# Side-chain swaps in a minibinder against a bacterial peroxidase-related enzyme

The target is a bacterial peroxidase-related enzyme.

Target sequence: MSFFSRLPGDAGVRHAMALNKPAGRALVQLHTAVMRQPSQLSAGERELIAAYVSGLNACRYCHGVHSVTAETFGVDPALLTRMIDDLERSGLGDKWLSLMAYVRKLTLSSSRLVAADAQAVLAAGWDEQALHDAIAVVCLFNFMNRFADGHGIKGESSVFVARGKALMEGGYDPLLETLAD

Starting binder sequence: DEDDAFRASPSFLQRLRSLFYAALPDSDDDPDDEEQFEIFKRVAAENGFSFYSDEALRAMFRRIKRQ

Predicted starting complex, target first:
């Protein structure tokens, strides 16, 4: 149940976005630009990053929705569980482990990032554009984790399944219609 | 346990198994286990499963072959 009497008991983030529709529309447009525009990272790969950030921050709503979304894109849900439990022993190859270690440090200890951290990602075979795209996903979902938790939005498994399927099938832009003036 | 460290979900393993067997050659000459593993790795990479180390992929391959 959310912290806001104005929100339904089963509120999702879209209901909180409607509390300030211009800001909500901007957030939806940012999701599309970050999560669905062409990138070296596939949509499913970006959804895995979003779910991992959300798991690290213990955001139930965002972790639940984006875990299902990644799974619907074909990502093994057991991988996400192992990454949260112990990233270094998750079964990731070295290239992906380097990127996800950067994701973790940016999420948990952003002020402690140093050039050597970025160089390790590049040395593992990522280029600067790919690292930028991952950083953008991390920042967006650190914002959204706080947005959801700050409104008391928790959700249930049925909501996560429904939202995750919708996000795989139609992306984020359908939410713009619910946020029209 | 380390043997369980790389367990894929059952639905994911079933999907990867199906893709792998569909990718095997139609000839009467079956590829050996190492050739099959190379096919398995290619199938995983082509279907967006480039996340895993060779060690993890081999563990999954062994489980698929035991069935």
């Amino acid at each position: 149940m959310s912290f806001f009497s104005r929100l339904p008991g089963d509120a999702g983030v879209r209901h909180a976005m409607a509390l300030n529709k211009p800001a909500g529309r901007a957030l939806v447009q940012l999701h599309t630009a970050v999560m669905r525009q062409p990138s070296q990272l596939s949509a499913g790969e970006r959804e895995l990053i979003a779910a991992y950030v959300s798991g690290l921050n213990a955001c139930r709503y965002c972790h639940g929705v984006h875990s299902v979304t990644a799974e619907t894109f074909g990502v093994d849900p057991a991988l996400l569980t192992r990454m949260i439990d112990d990233l270094e022993r998750s079964g990731l190859g070295d290239k992906w482990l380097s990127l996800m270690a950067y994701v973790r440090k940016l999420t948990l200890s952003s002020s402690r990032l140093v050039a050597a951290d970025a160089q390790a990602v590049l040395a593992a075979g990522w280029d600067e554009q790919a690292l930028h795209d991952a950083i953008a996903v991390v920042c967006l979902f650190n914002f959204m984790n706080r947005f959801a938790d700050g409104h008391g939005i928790k959700g249930e498994s049925s909501v996560f399944v429904a939202r995750g399927k919708a996000l795989m099938e139609g992306g984020y832009d359908p939410l713009l219609e619910t946020l029209a003036d | 346990d380390e043997d369980d460290a790389f367990r894929a979900s059952p639905s994911f393993l079933q999907r990867l198994r199906s893709l792998f067997y569909a990718a095997l050659p139609d000839s009467d000459d079956d590829p050996d286990d190492e050739e099959q593993f190379e096919i398995f790795k290619r199938v995983a990479a082509e279907n967006g499963f480039s996340f895993y180390s060779d060690e993890a992929l081999r563990a999954m391959f062994r489980r698929i072959k035991r069935q």

All structures and binding effects described here are computed, and none has been measured.

## Round 1: E2W and Y52E

Where E2W and Y52E are made, the binder's predicted affinity falls far below that of the starting design. Binder E2 has no lasting contact, whereas loop residue Y52 hydrogen-bonds to target D76 and R82 and rests against L79 and G91. The variant cannot be placed reliably. A glutamate would remove the ring and put negative charge near target D76, a plausible cause, though E2W may contribute.

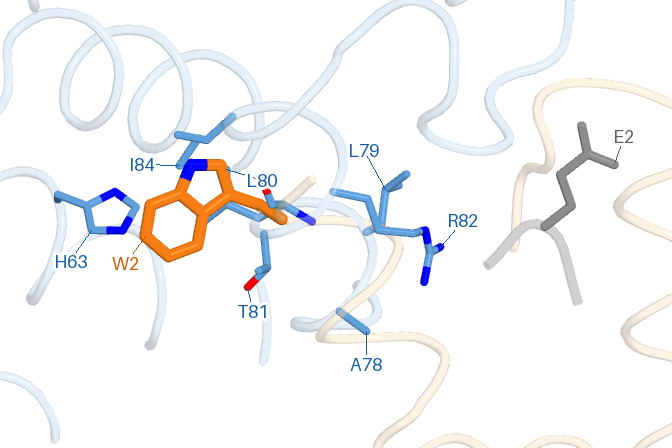
E2W overlaid on the earlier pose, with the old side chain gray, the new one orange and target residues, including L79 and R82, blue. These views use one predicted model apiece and draw its polar contacts as dashes; the text goes by what most predictions agree on, which may be fewer bonds.

## Round 2: A5S and R15G

A5S with R15G is expected to leave binding about as is. The backbone of binder S5 hydrogen-bonds to target R82, which alanine only grazes. In the binder's first helix, G15 gives up a faint contact with target G74, while F12 now reaches target E71 and P77. The starting design is kept.

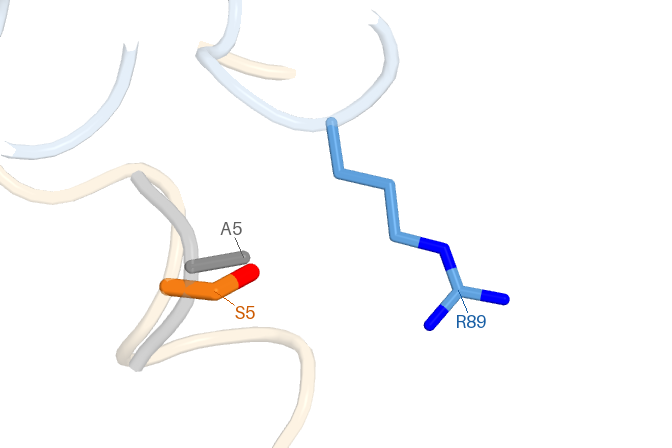
A5S with target R89.

## Round 3: R7M, F49V and Y52H

Together, R7M, F49V and Y52H are expected to weaken the complex greatly. Beforehand, the backbone of binder R7 bonds to target R82, F49 lies against target G74, and Y52 bridges target D76 and R82. No dependable pose emerges afterwards. The smaller valine and histidine may fall short of those partners, but their effects cannot be separated.

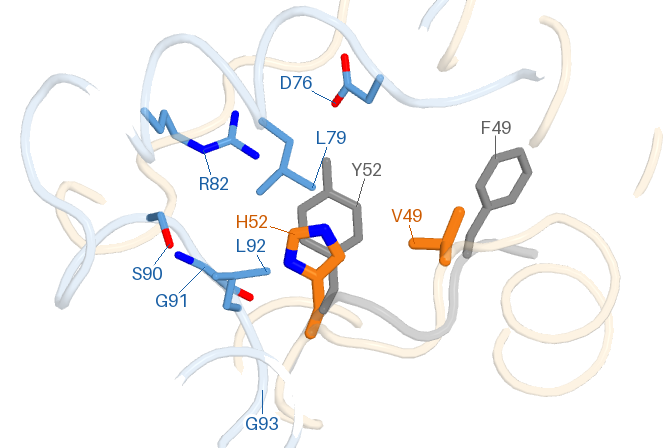
Y52H and F49V overlaid on the earlier pose, with target D76, L79, R82 and G91.

## Round 4: R7M and F51L

The variant carrying R7M and F51L roughly matches the best design so far in predicted affinity and is not adopted. Binder M7 keeps the backbone bond to target R82, which needs no particular side chain. Loop residue F51 occupies a largely hydrophobic target pocket formed by E45, L48, V75, L79, L92 and W96. Leucine still meets L48, L79 and W96 there and keeps the backbone bond to target G93, so an aromatic ring appears dispensable.

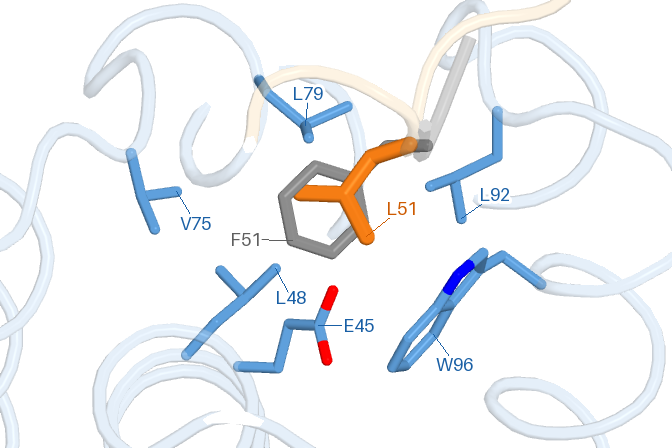
F51L among target L48, V75, L79, L92 and W96.

## Round 5: F6R and F12L

Where F6R and F12L are made, modelled affinity drops steeply. Binder F6, in a loop, covers target S90 and G91, and F12 leans on target D76. The variant has no trustworthy placement. A flexible, charged arginine may substitute poorly for a flat ring, although F12L could also be responsible.

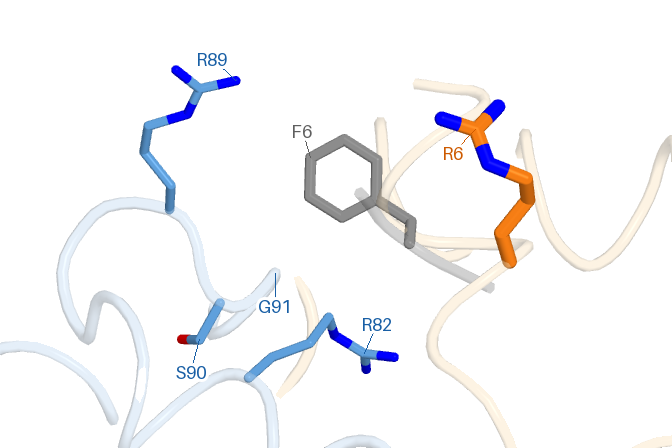
F6R overlaid on the earlier pose, with target R82, R89, S90 and G91.

## Round 6: F6I and Y52W

F6I with Y52W is expected to weaken binding. Both original rings touch target G91, and the new contacts are uncertain. Isoleucine lacks the flat face of phenylalanine, while tryptophan is bulkier than tyrosine and has no hydroxyl to offer target D76 or R82. Either change could explain the loss.

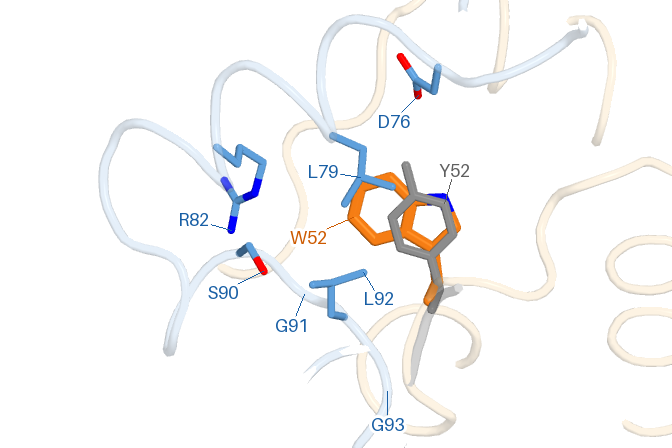
Y52W with target D76, L79, R82 and G91.

## Round 7: S9E, F12L and S53T

Together, S9E, F12L and S53T are expected to destabilize the complex severely. Binder S9 hydrogen-bonds to target D76 through both backbone and side chain, F12 touches the same aspartate, and S53 pairs its backbone with target G91. The variant's pose is unresolved. Repulsion between the new glutamate and target D76 is plausible, but F12L also appears in the loss of round 5.

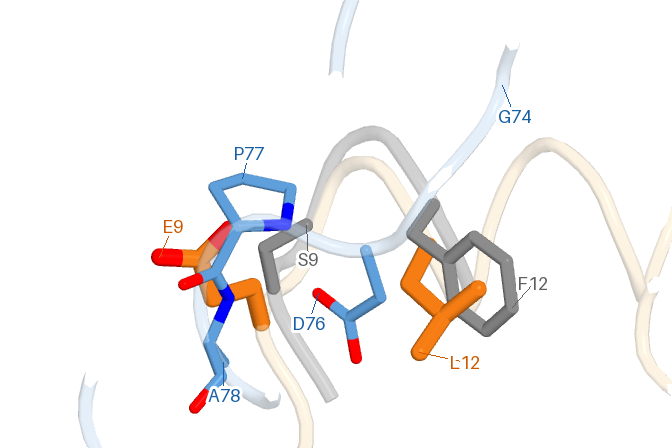
S9E and F12L overlaid on the earlier pose, with target G74, D76, P77 and A78.

## Round 8: F6Y and F49L

The variant carrying F6Y and F49L has higher predicted affinity than the starting design and becomes the best design so far. Binder Y6 shifts from target S90 and G91 onto L79 and R82, and hydrogen-bonds to target D76 and the L79 backbone. Binder L49 only brushes target G74. The backbone bond to target R82 passes from binder R7 to D4, and Y52 loses its bond to target D76. The added hydroxyl offers an attractive explanation, though neither swap is tested alone.

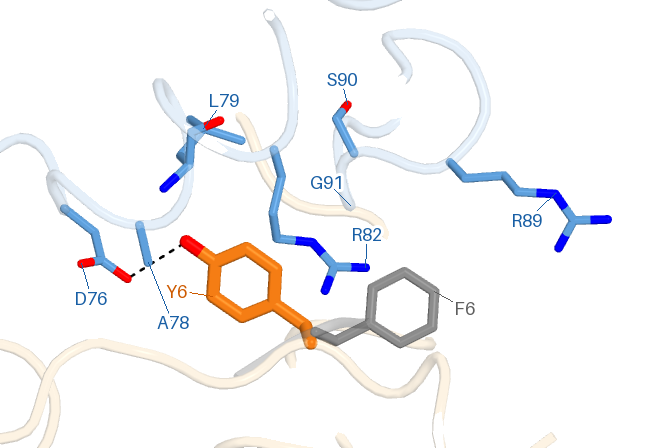
F6Y with target D76, L79, R82, S90 and G91.

## Round 9: S50W, F51K and S53Q

Where S50W, F51K and S53Q are added, computed affinity falls sharply. Beforehand, binder S50 skims target E45 and W96, F51 fills the pocket, and S53 bonds to target G91. No reliable arrangement is found afterwards. Burying a lysine among hydrophobic side chains is probably costly, and its two enlarged neighbours may crowd the rim.

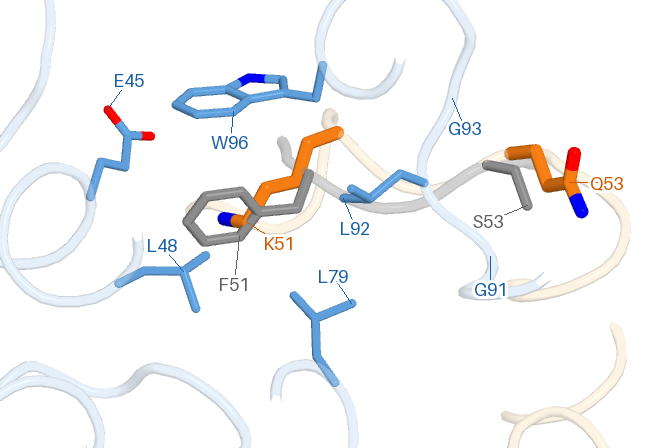
F51K and S53Q with target E45, L79, G91, L92 and W96.

## Round 10: F12A, R15I and F51M

F12A, R15I and F51M are expected to improve binding greatly, and all are carried forward. Binder A12 still touches target D76, while I15 trades a hydrogen bond to the target G74 backbone for nonpolar contact there. M51 keeps its bond to target G93 and exchanges contact with target E45 for L48, suggesting that a flexible chain fits the pocket's hydrophobic part well. Binder Y6 also reaches target G91, S9 bonds to the target A78 backbone, and A5 replaces D4 at target R82. The gain belongs to the swaps jointly.

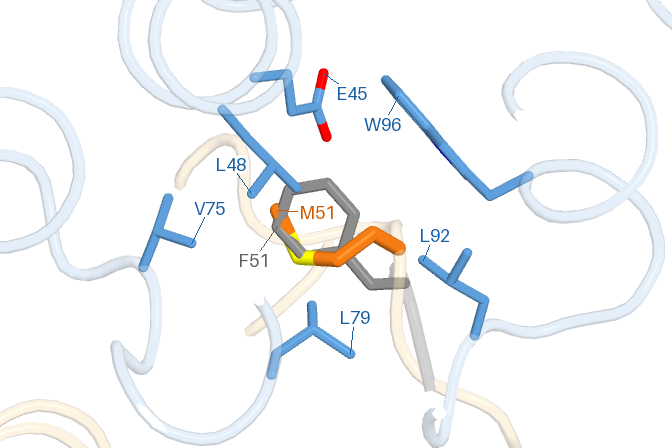
F51M among target E45, L48, V75, L79, L92 and W96.

## Round 11: D3F, L19I and A56L

Together, D3F, L19I and A56L are expected to weaken the complex. Binder positions 3 and 19 make no persistent target contact before or after, while L56, in the third helix, presses more fully on target G91. However, binder Y6 loses its hydrogen bonds to target D76 and L79, and A5 its bond to target R82. These indirect losses may outweigh the added contact.

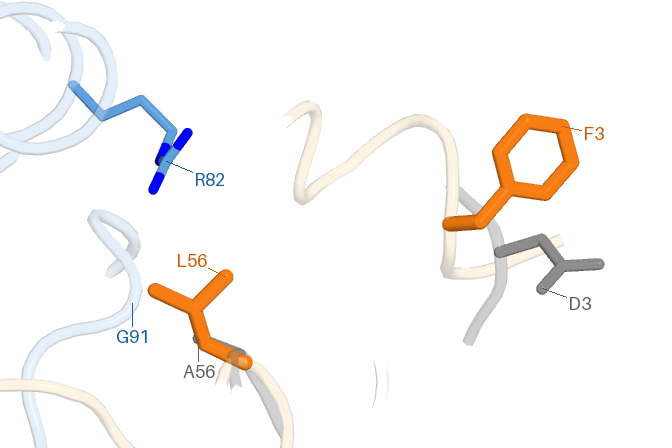
A56L and D3F with target R82 and G91.

## Round 12: S11L, A56L and R63Q

The variant carrying S11L, A56L and R63Q is about level with the best design so far in predicted affinity and is set aside. Binder L11 replaces a hydrogen bond to target E71 with contact along E71 and T72. L56 again meets target G91, and position 63 stays off the interface. Among other shifts, binder S9 exchanges a bond to target D76 for one to E71. A56L thus seems tolerable in this company.

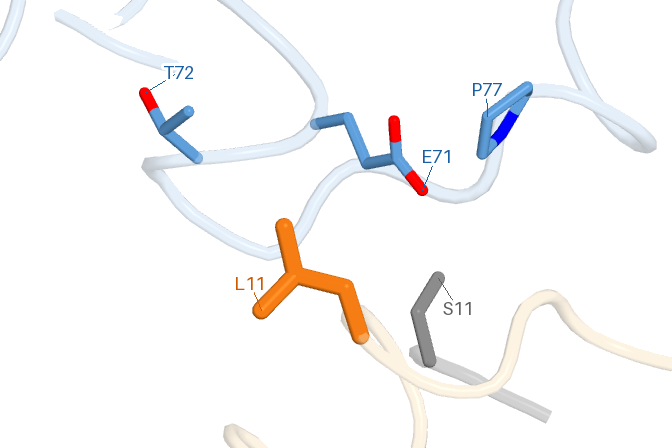
S11L with target E71, T72 and P77.

## Round 13: R7K and Q14E

Where R7K and Q14E are made, predicted affinity is essentially preserved. Binder K7, like arginine, only grazes target A78 and R82, and position 14 engages the target in neither form. Both side chains appear peripheral, and neither swap is kept.

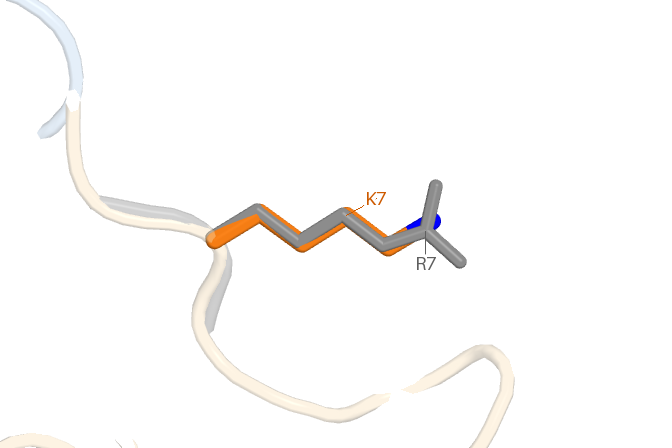
R7K, with no target residue near enough to be drawn.

## Round 14: I15R and M51Q

I15R with M51Q is expected to weaken binding drastically. Binder I15 lies against target G74 and M51 sits in the pocket, but their replacements cannot be located with confidence. Glutamine resembles methionine in size, so its polar amide is the likelier problem, echoing F51K. Restoring R15 may also undo part of the earlier gain.

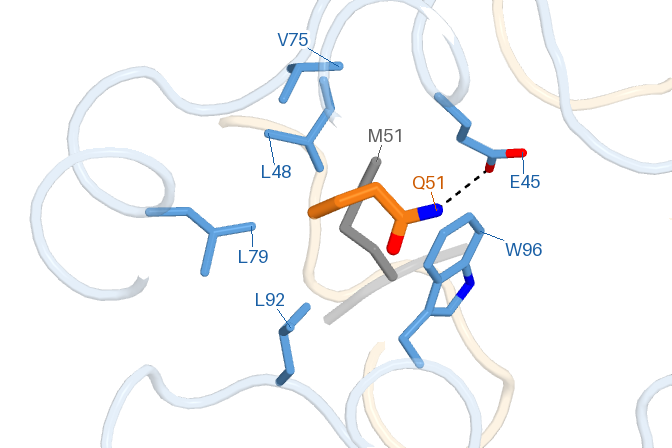
M51Q among target L48, V75, L79, L92 and W96.

## Round 15: D3F, D26K and L49I

Together, D3F, D26K and L49I are expected to leave a far weaker complex. In the best design so far, binder L49 rests on target G74 and V75, while D3 and D26 have no stable target partner. The variant's placement is uncertain. Branching near the backbone might distort the loop, as it might with F49V, but the contacts cannot reveal what losing the aspartates does.

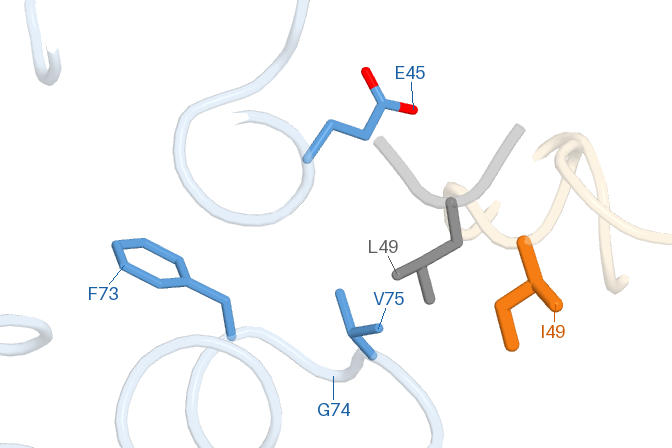
L49I with target E45, F73, G74 and V75.

## Round 16: L49Y, M51F and M60I

The variant carrying L49Y, M51F and M60I has much lower predicted affinity than the best design so far. It alters the binder's contact with target G74 and V75, its pocket residue and a third-helix position outside the interface, and yields no dependable pose. Earlier designs accommodate phenylalanine at both 49 and 51, so ring size alone does not explain that.

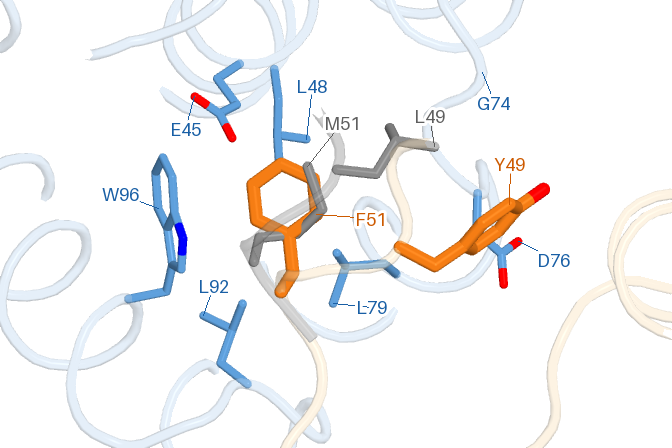
M51F and L49Y with target L48, G74, L79, L92 and W96.

## What the predictions favor

The best design overall is that of round 10, which carries F6Y, F12A, R15I, F49L and F51M. Its interface is confidently modelled, and it is predicted to bind far better than the start.

Final binder sequence: DEDDAYRASPSALQILRSLFYAALPDSDDDPDDEEQFEIFKRVAAENGLSMYSDEALRAMFRRIKRQ

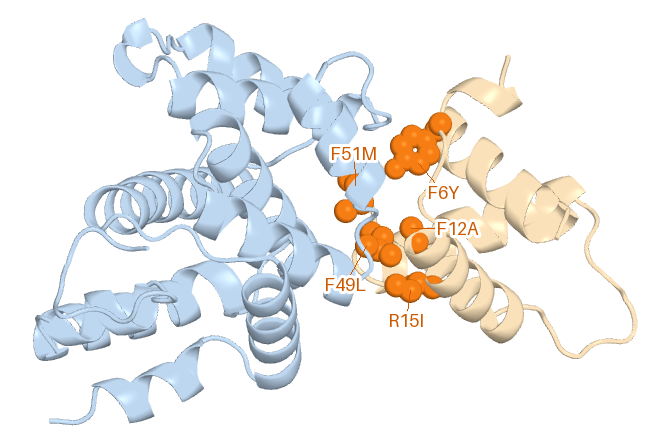
The final complex, with the target pale blue, the binder pale orange and side chains that differ from the start as orange spheres.

Because every round combines swaps, preferences at single positions are inferences. The predictions favor a hydrophobic side chain at binder position 51, in the pocket of target L48, V75, L79, L92 and W96. Methionine serves in the best design, and phenylalanine and leucine can also fit. Around it, they favor leucine at 49 against target G74 and V75, and tyrosine at 52 against target D76 and L79. Small polar residues complete this loop, with binder S50 bonding to target E45 and W96, and S53 to target G91.

The other anchor surrounds target D76, where the predictions favor neutral hydrogen-bond donors, binder Y6 and S9. The first helix supports them with a small A12 at the same aspartate and a nonpolar I15 on target G74. Binder positions 7, 11, 14 and 63 appear more permissive.

The predictions argue against polar or charged residues in the pocket, acidic residues near target D76, and replacing either binder tyrosine, Y6 or Y52. Valine, isoleucine or tyrosine at 49, leucine at 12 and phenylalanine at 3 also warrant caution, since each appears only in variants predicted to bind more weakly.